Antibody Fv variants against a YmaF family protein

The target was a YmaF family protein from Eubacteriales, and the sequence used may represent a single domain of it.

Target sequence: MVNHYHFYKFNSLTGEKHSHRLTGYTEYMFGIGLFHFHVYFGTTSFNGHYHIYSGITGLPIKTAHGHKHKIAGRLNMANSHCHYYENYTHENIECTGGKILKRVLS

The binding site combined a largely hydrophobic patch of strands with neighbouring loops and the target's N-terminus. The binder was an antibody Fv, made of heavy and light variable domains.

Starting design: VH: QVQLVQSGAEVKKPGSSVKVSCKASGGNFRYWLIHWVRQAPGQGLEWMGIIIPLNGEAYYNQRFKGRVTITADESTSTAYMELSSLRSEDTAVYYCARLPNYIGSEYEGDVWGQGTLVTVSS VL: DIVMTQTPLSLSVTPGQPASISCRSSQSLLSDDGKNQVHWYLQKPGQSPQLLIYEASNRASGVPDRFSGSGSGTDFTLKISRVEAEDVGVYYCMQTYSEQITFGQGTKLEIK

Backbone model:
């Protein structure tokens, strides 16, 4: 499997009567072939405040034109609360021009 | 130095179980994928399964399903393979390995444990 | 399961001569991204296996350039341009096209 990354864009699960958008690109893969995952991190959209997040994906889930990954976790505490999220990446992007961050948030 | 160090040789009776350990050092175990492969005397290699330590998910060779359990302990950087209901044909050298993979943009070569001989005899 | 069939199962080679090992899969190993999910390993006597070739044709780090891999789809070949004494061992092809990873039977290489 060619090295790649994924785009994601979705809203956190609603909590405290609001939600936040998570948008970004994962790191390139960790692993190879059908046995790989991706690291991701970022900041949510502003909705009076924002949250920082980081995590890893699940394994590849086959789709009609490639594969995607499950993204699930908890936004970091901000404004005295946090949100959970659960969604999927878009299909894999095999781009030679992409930039990879070598540092991984833990 | 990246290493996988396995537990020592074992002699077991038919019908019992064996649990082989595989301790990682010199790298970031949580981002690894650990395979288990066995080799009966004079025979070829047989894939048994894989574990992802970070989320605890394991995937198995269907021929072993129900007899093999693969786990990992992130806090000790150790993977385990347990084989139950042992038979004489389970006599083999059992290897753990991180097969070649990417860690983000960086490609890393394979790392193999030294092997663990498990002998099943009455 | 994808069956990987190696030929020959045993090979005796005069030092300095070429060697060729074939691996045939029961189905295509060419993934949608254009990569063949087949790899070659050498197990030297008394040692753990070590990677030689990944994705059909790419040499692993530290592998001498006398080793080369070729093929696509179902037919793959490992070649050694000039066999040396250190090349003795058993060669395996391995597929990662499916979640049920399988190896070929192995090809034992000896010096005659």
């Amino acid at each position: 499997m060619v090295n790649h990354y994924h785009f994601y864009k979705f809203n956190s699960l609603t909590g405290e009567k609001h939600s936040h958008r998570l948008t970004g690109y994962t790191e390139y893969m960790f692993g190879i072939g059908l046995f790989h995952f991706h690291v991701y991190f970022g900041t949510t959209s502003f909705n009076g405040h924002y949250h920082i997040y980081s995590g890893i994906t699940g394994l590849p889930i086959k789709t009609a034109h490639g594969h995607k990954h499950k993204i699930a976790g908890r936004l970091n505490m901000a404004n005295s609360h946090c949100h959970y999220y659960e969604n999927y990446t878009h299909e894999n992007i095999e781009c030679t021009g992409g930039k990879i961050l070598k540092r991984v948030l833990s | 130095q990246v290493q996988l160090v396995q537990s020592g040789a074992e002699v077991k009776k038919p019908g019992s179980s064996v649990k082989v350990s595989c301790k990682a050092s010199g790298g970031n175990f949580r981002y690894w994928l650990i395979h288990w492969v066995r080799q009966a005397p004079g025979q070829g290699l047989e894939w048994m399964g894989i574990i992802i330590p970070l989320n605890g998910e394991a995937y198995y060779n269907q021929r072993f399903k129900g007899r093999v359990t693969i786990t990992a302990d992130e806090s000790t950087s150790t993977a385990y393979m347990e084989l139950s209901s042992l038979r004489s044909e389970d006599t083999a050298v059992y290897y753990c390995a991180r097969l070649p993979n990417y860690i983000g943009s960086e490609y890393e070569g394979d790392v193999w444990g030294q092997g663990t001989l498990v002998t099943v005899s009455s | 399961d994808i069956v990987m069939t190696q030929t020959p199962l045993s090979l005796s080679v005069t030092p300095g001569q070429p060697a060729s090992i074939s691996c045939r899969s029961s189905q295509s190993l060419l993934s949608d991204d254009g990569k063949n999910q087949v790899h070659w390993y050498l197990q030297k006597p008394g040692q753990s296996p070590q990677l030689l070739i990944y994705e059909a044709s790419n040499r692993a780090s530290g592998v001498p350039d006398r080793f080369s891999g070729s093929g696509s789809g179902t037919d793959f070949t490992l070649k050694i341009s000039r066999v040396e004494a250190e090349d003795v061992g058993v060669y395996y092809c391995m597929q990662t096209y499916s979640e049920q990873i399988t190896f070929g039977q192995g090809t034992k290489l000896e010096i005659k």

Residues are numbered sequentially along each chain, without an antibody numbering scheme. On the target, the strands supplied Phe35, Phe37, Val39 and Ile56, while the loop residues included Met1 to Asn3, Tyr28 to Ile32, Leu34, Leu59, Lys62 and Glu94.

All structures were predicted and all effects came from comparing the computed interfaces, so nothing here was measured. Each variant carried one substitution and was compared with the baseline, the best design up to that point.

1. Heavy Tyr31Met replaced a CDR-H1 ring that rested against target Phe30. The variant was predicted to bind more weakly, and the starting design remained the baseline. Its position on the target could not be modelled reliably, leaving the methionine's contacts unknown. A flexible chain may have been a poor replacement for a flat ring beside phenylalanine.

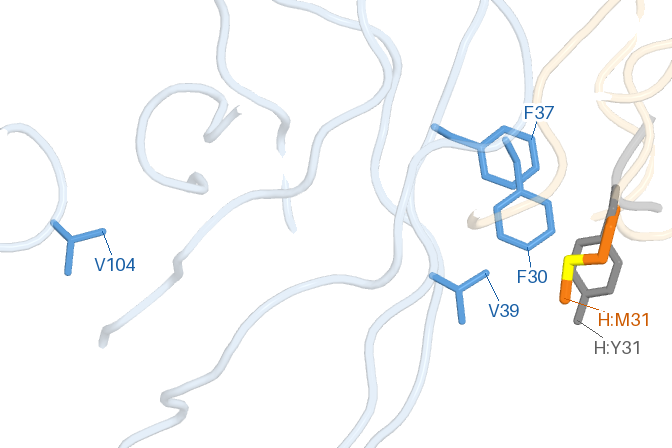
Heavy Tyr31Met, with the old side chain in gray, the new one in orange, and target Phe30, Phe37, Val39 and Val104 in blue. Only one of the repeated predictions is pictured each time, with dashes for its possible hydrogen bonds; the discussion ignores those that don't recur across predictions.

2. Light Lys35Thr shortened a CDR-L1 side chain that only grazed target Met1 and Val2. Predicted affinity was higher, and this variant became the baseline. The threonine formed a hydrogen bond to the backbone of target Met1. A hydroxyl held close to the main chain probably suited the target's N-terminus better than a long, mobile, positively charged lysine.

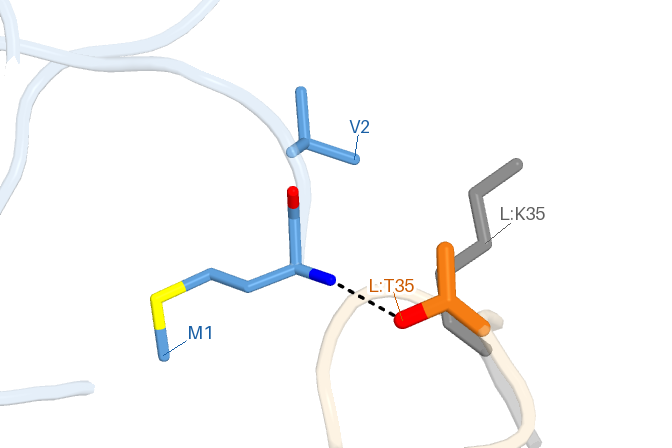
Light Lys35Thr beside target Met1 and Val2.

3. Light Ser31Asp put a negative charge at a CDR-L1 position with no consistent target contact. The substitution lowered predicted affinity and was dropped. The aspartate merely brushed target Met1, which did not explain the result. One possibility is that another acid next to light Asp32 and Asp33 unsettled the loop.

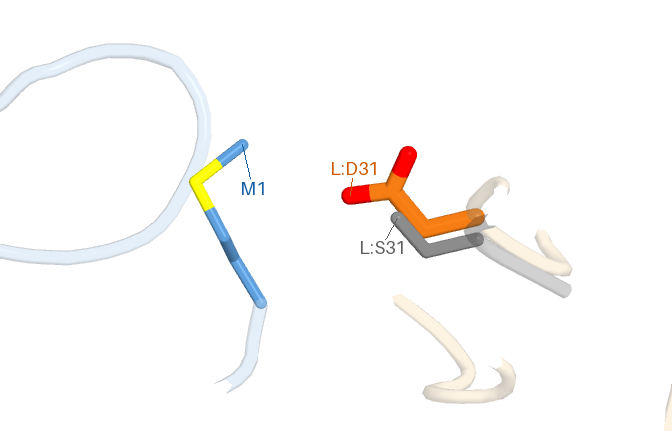
Light Ser31Asp with target Met1.

4. Heavy Trp47Arg changed a framework residue that lay against target Phe35. This variant was predicted to bind far more weakly, so the tryptophan stayed. No reliable arrangement of the complex emerged. In antibodies this tryptophan usually supports the junction of the heavy and light domains, and a charge in that hydrophobic space may have disturbed their pairing as well as the target contact.

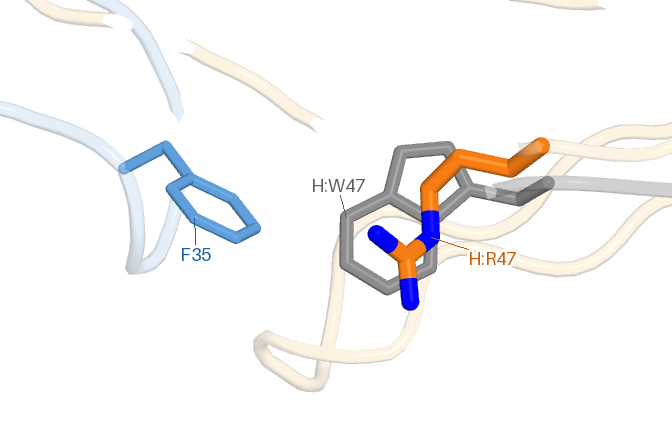
Heavy Trp47Arg and target Phe35.

5. Heavy Asn101Asp exchanged an amide for an acid in CDR-H3, where the asparagine touched target Gly31 and Ile32. Predicted affinity was essentially unchanged, and the baseline was kept. The aspartate met the same two residues. The side chains are nearly identical in shape, which suggested that charge mattered little here.

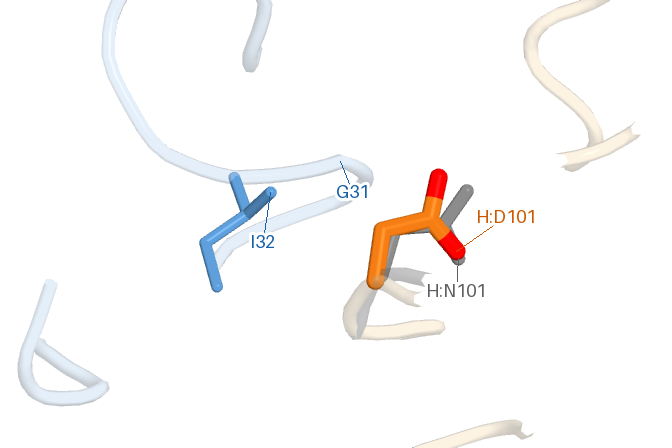
Heavy Asn101Asp near target Gly31 and Ile32.

6. Heavy Ser105Phe enlarged a CDR-H3 residue in contact with target Tyr28. The variant was predicted to bind more weakly and was set aside. The phenylalanine also lay against target Tyr28, but heavy Tyr102 lost its contact with target Ile32. The added bulk found no new partner and may have nudged the rest of the loop out of place.

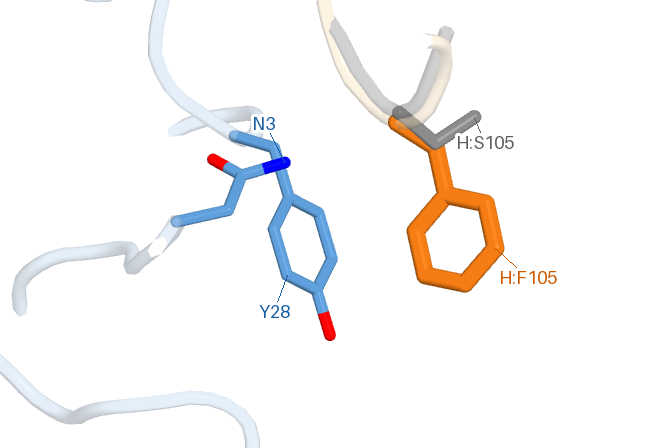
Heavy Ser105Phe with target Asn3 and Tyr28.

7. Heavy Tyr102Val altered a CDR-H3 residue that touched target Asn3, Met29 and Ile32 and shared a backbone-to-backbone hydrogen bond with target Gly31. Predicted affinity was lower, and the tyrosine was retained. Valine kept that bond and the Ile32 contact but no longer reached the other two residues. The binder also shifted on the target: heavy Tyr31, Leu99 and Asn101 gained contacts, while heavy Leu33 and Trp47 came away from target Phe35. The large ring probably helped set the binder's orientation.

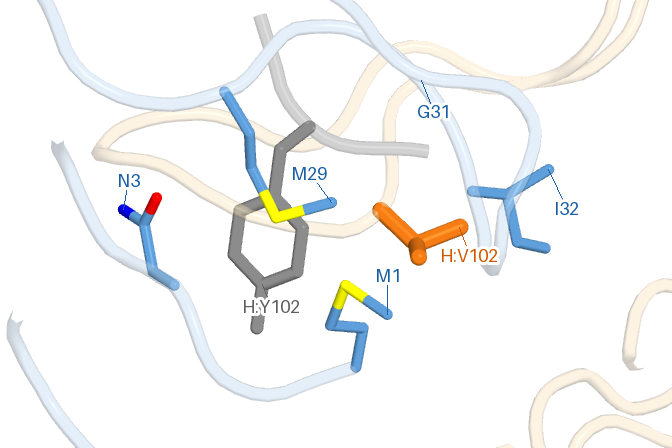
Heavy Tyr102Val among target Met1, Asn3, Met29, Gly31 and Ile32.

8. Light Asp32Ser removed a charge from a CDR-L1 position that had no lasting contact with the target. The variant was predicted to bind about as tightly as the baseline and was not carried forward. Serine found no regular partner either, so this side chain apparently contributed little in that design.

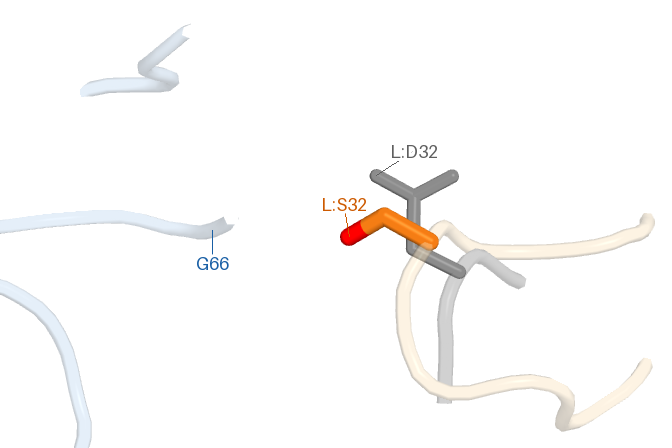
Light Asp32Ser shown with target Gly66.

9. Heavy Ile52Leu moved the branch point of a CDR-H2 side chain that sat against target Phe37. With a lower predicted affinity, the variant did not replace the baseline. Leucine still touched that ring, but contacts disappeared between heavy Leu33 and target Gly31, heavy Tyr102 and target Ile32, and light Glu99 and target Leu34. Since both side chains are hydrophobic, the likely cause was a difference in shape that affected the wider fit.

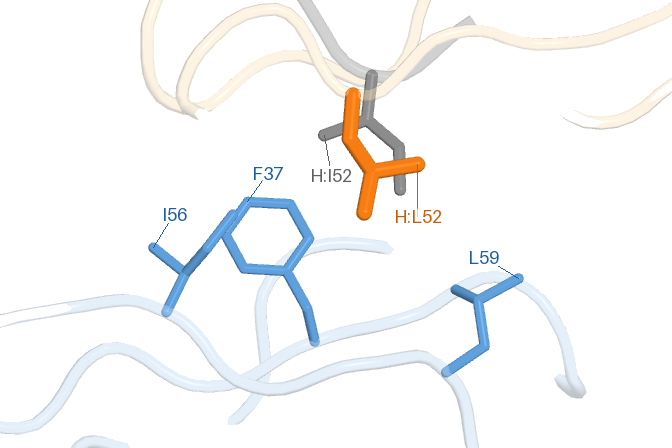
Heavy Ile52Leu beside target Phe37, Ile56 and Leu59.

10. Light Gln37Tyr introduced a ring in CDR-L1, where the baseline's glutamine made only glancing contact with target Met1 and Gly33. The variant was predicted to bind more weakly and was discarded. Tyrosine pressed more fully against both residues. However, light Asp33 lost its contact with target Met1 and its hydrogen bond to target Val2, and heavy Leu33 parted from target Gly31. The ring seemed to crowd out more useful interactions than it added.

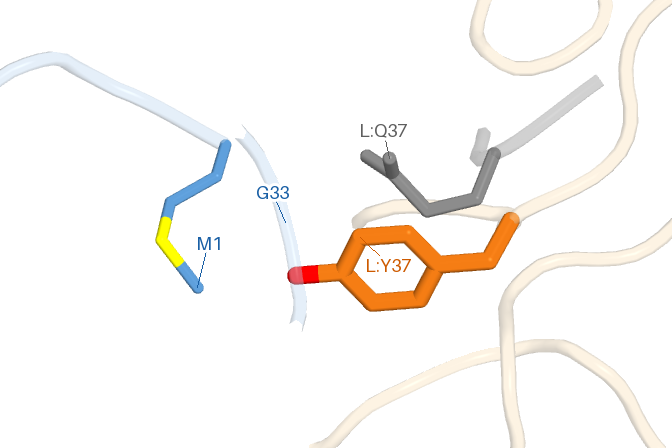
Light Gln37Tyr with target Met1 and Gly33.

11. Heavy Tyr102Gln put a flexible amide in place of the ring that touched target Asn3, Met29 and Ile32. Predicted affinity fell, leaving the baseline as it was. Glutamine kept the backbone bond with target Gly31, touched target Asn3 and Met29, and added a hydrogen bond to that asparagine. Both it and heavy Asn101 lost target Ile32, which met heavy Leu99 and light His39 instead, and heavy Trp47 lost target Phe35. The extra polar bond apparently could not make up for the ring's broad surface.

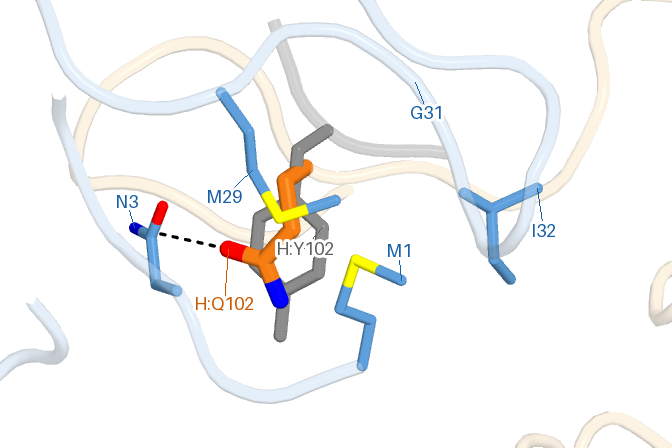
Heavy Tyr102Gln among target Met1, Asn3, Met29, Gly31 and Ile32.

12. Heavy Leu54Ile reshaped a CDR-H2 side chain that leaned on target Ile56. The variant was predicted to bind more tightly and became the baseline, with light Thr35 already in place. Isoleucine reached both target Ile56 and Phe37, and heavy Tyr31 also gained contact with that ring. Heavy Trp47 and light Ile101 no longer touched target Phe35, but closer packing around target Phe37 probably outweighed those losses.

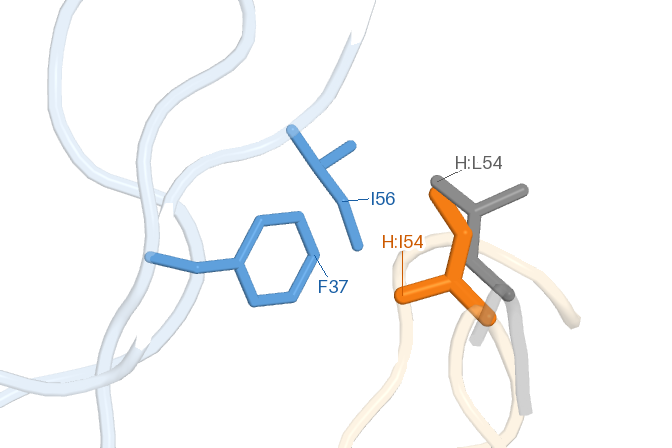
Heavy Leu54Ile next to target Phe37 and Ile56.

13. Light Asp33Thr replaced a CDR-L1 acid that touched target Met1 and Val2, hydrogen-bonded to the latter's backbone, and sat near the like charge of target Glu94. Predicted affinity was lower, so the aspartate stayed. Threonine lay against target His4 and Glu94 instead. Among other rearrangements, heavy Trp47 regained target Phe35 and light Thr35 lost its hydrogen bond to target Met1. Losing these N-terminal bonds likely cost more than any relief from charge repulsion provided.

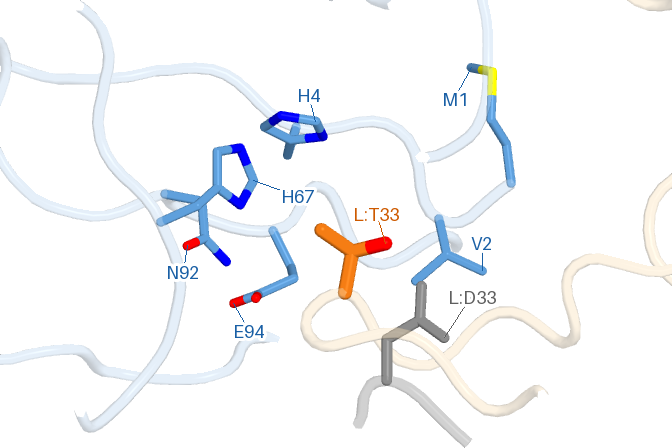
Light Asp33Thr with target Met1, Val2, His4 and Glu94 among the surrounding residues.

14. Light Asp33Ser placed a small, unbranched side chain where the same aspartate engaged target Met1 and Val2. This variant was predicted to bind far more weakly and was not kept. Serine preserved both contacts and the hydrogen bond. Light Glu55 lost its bond to the target Met1 backbone and touched target Ile32, while light Thr35 gained target Val2. These changes did not explain the size of the effect. The aspartate's charge may have mattered, perhaps by attracting the target's N-terminal amino group.

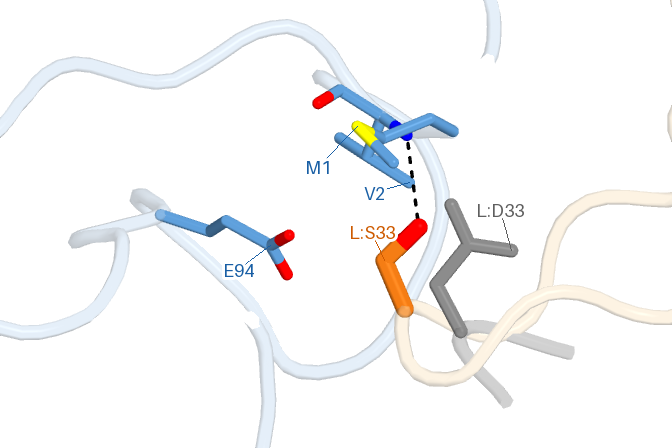
Light Asp33Ser near target Met1, Val2 and Glu94.

15. Heavy Asn101Gln added one carbon to the CDR-H3 amide that touched target Gly31 and Ile32. Predicted affinity was higher, and the substitution joined light Thr35 and heavy Ile54 in the baseline. Glutamine touched only target Gly31, so the contacts offered no clear explanation. Given the neutral result with aspartate, extra length or flexibility may have let the loop settle more comfortably.

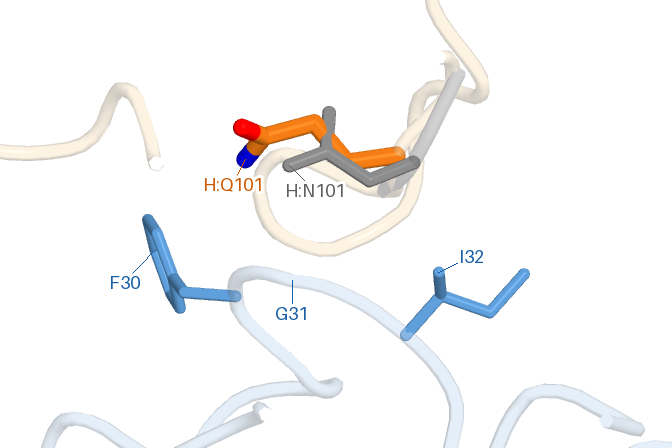
Heavy Asn101Gln beside target Phe30, Gly31 and Ile32.

16. Heavy Tyr102Gln was tried again, now alongside heavy Ile54 and Gln101, in a baseline whose tyrosine still touched target Asn3, Met29 and Ile32. Once more the variant was predicted to bind more weakly and was dropped. Glutamine hydrogen-bonded to target Asn3 and kept the backbone bond with target Gly31, but gave up target Ile32. No contacts changed elsewhere, which strengthened the inference that the ring itself mattered.

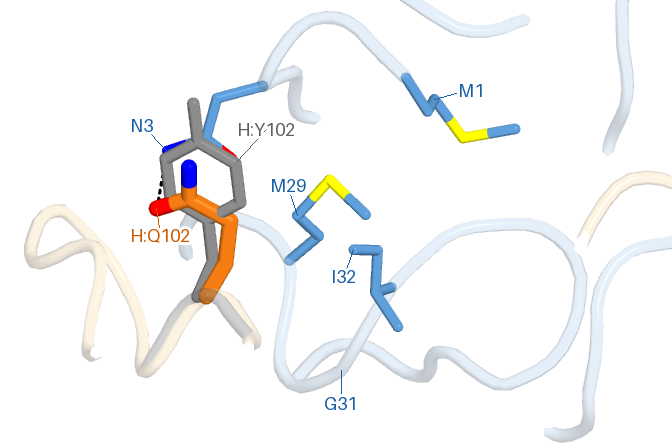
Heavy Tyr102Gln with target Met1, Asn3, Met29, Gly31 and Ile32.

The best design of the series was variant 15, which combined light Lys35Thr, heavy Leu54Ile and heavy Asn101Gln. It was predicted to bind far more tightly than the starting design, and its interface was modelled with confidence.

Final design: VH: QVQLVQSGAEVKKPGSSVKVSCKASGGNFRYWLIHWVRQAPGQGLEWMGIIIPINGEAYYNQRFKGRVTITADESTSTAYMELSSLRSEDTAVYYCARLPQYIGSEYEGDVWGQGTLVTVSS VL: DIVMTQTPLSLSVTPGQPASISCRSSQSLLSDDGTNQVHWYLQKPGQSPQLLIYEASNRASGVPDRFSGSGSGTDFTLKISRVEAEDVGVYYCMQTYSEQITFGQGTKLEIK

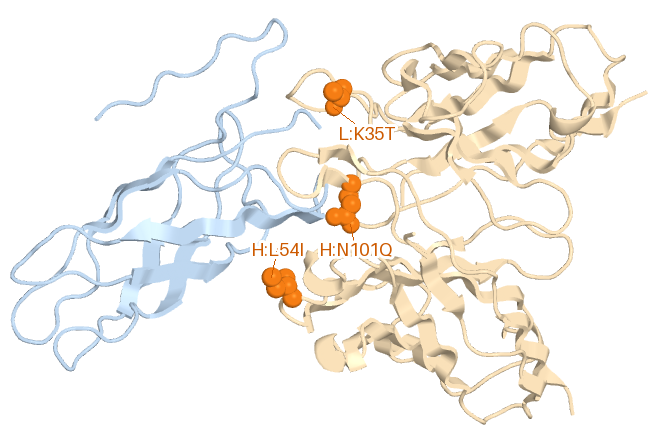
The whole final complex, with the target in pale blue, the binder in pale orange, and side chains that differ from the start as orange spheres.

On the target's hydrophobic patch, the predictions favored closely fitted nonpolar side chains. Heavy Leu33, Ile50 and Tyr59 covered target Phe35, while heavy Tyr31 spanned target Phe30 and Phe37. Heavy Ile52 and Ile54 also met target Phe37, and isoleucine was preferred to leucine at both positions.

Along the target loop from Met29 to Ile32, the favored design made backbone hydrogen bonds through heavy Tyr102 and Gly104. Its CDR-H3 fared best with glutamine at 101, the aromatic ring at 102 and a small residue at 105. At the target's N-terminus, the predictions favored polar groups able to bond to the backbone, supplied by light Asp33, Thr35 and Glu55. Light Asp32 formed a salt bridge with target Lys62 in the final complex, although replacing it in an earlier baseline had made little difference.

The predictions argued against added bulk at heavy 105 or light 37, another acid at light 31, and loss of the rings at heavy 31 or 102. They argued most strongly against arginine in place of heavy Trp47 and serine in place of light Asp33.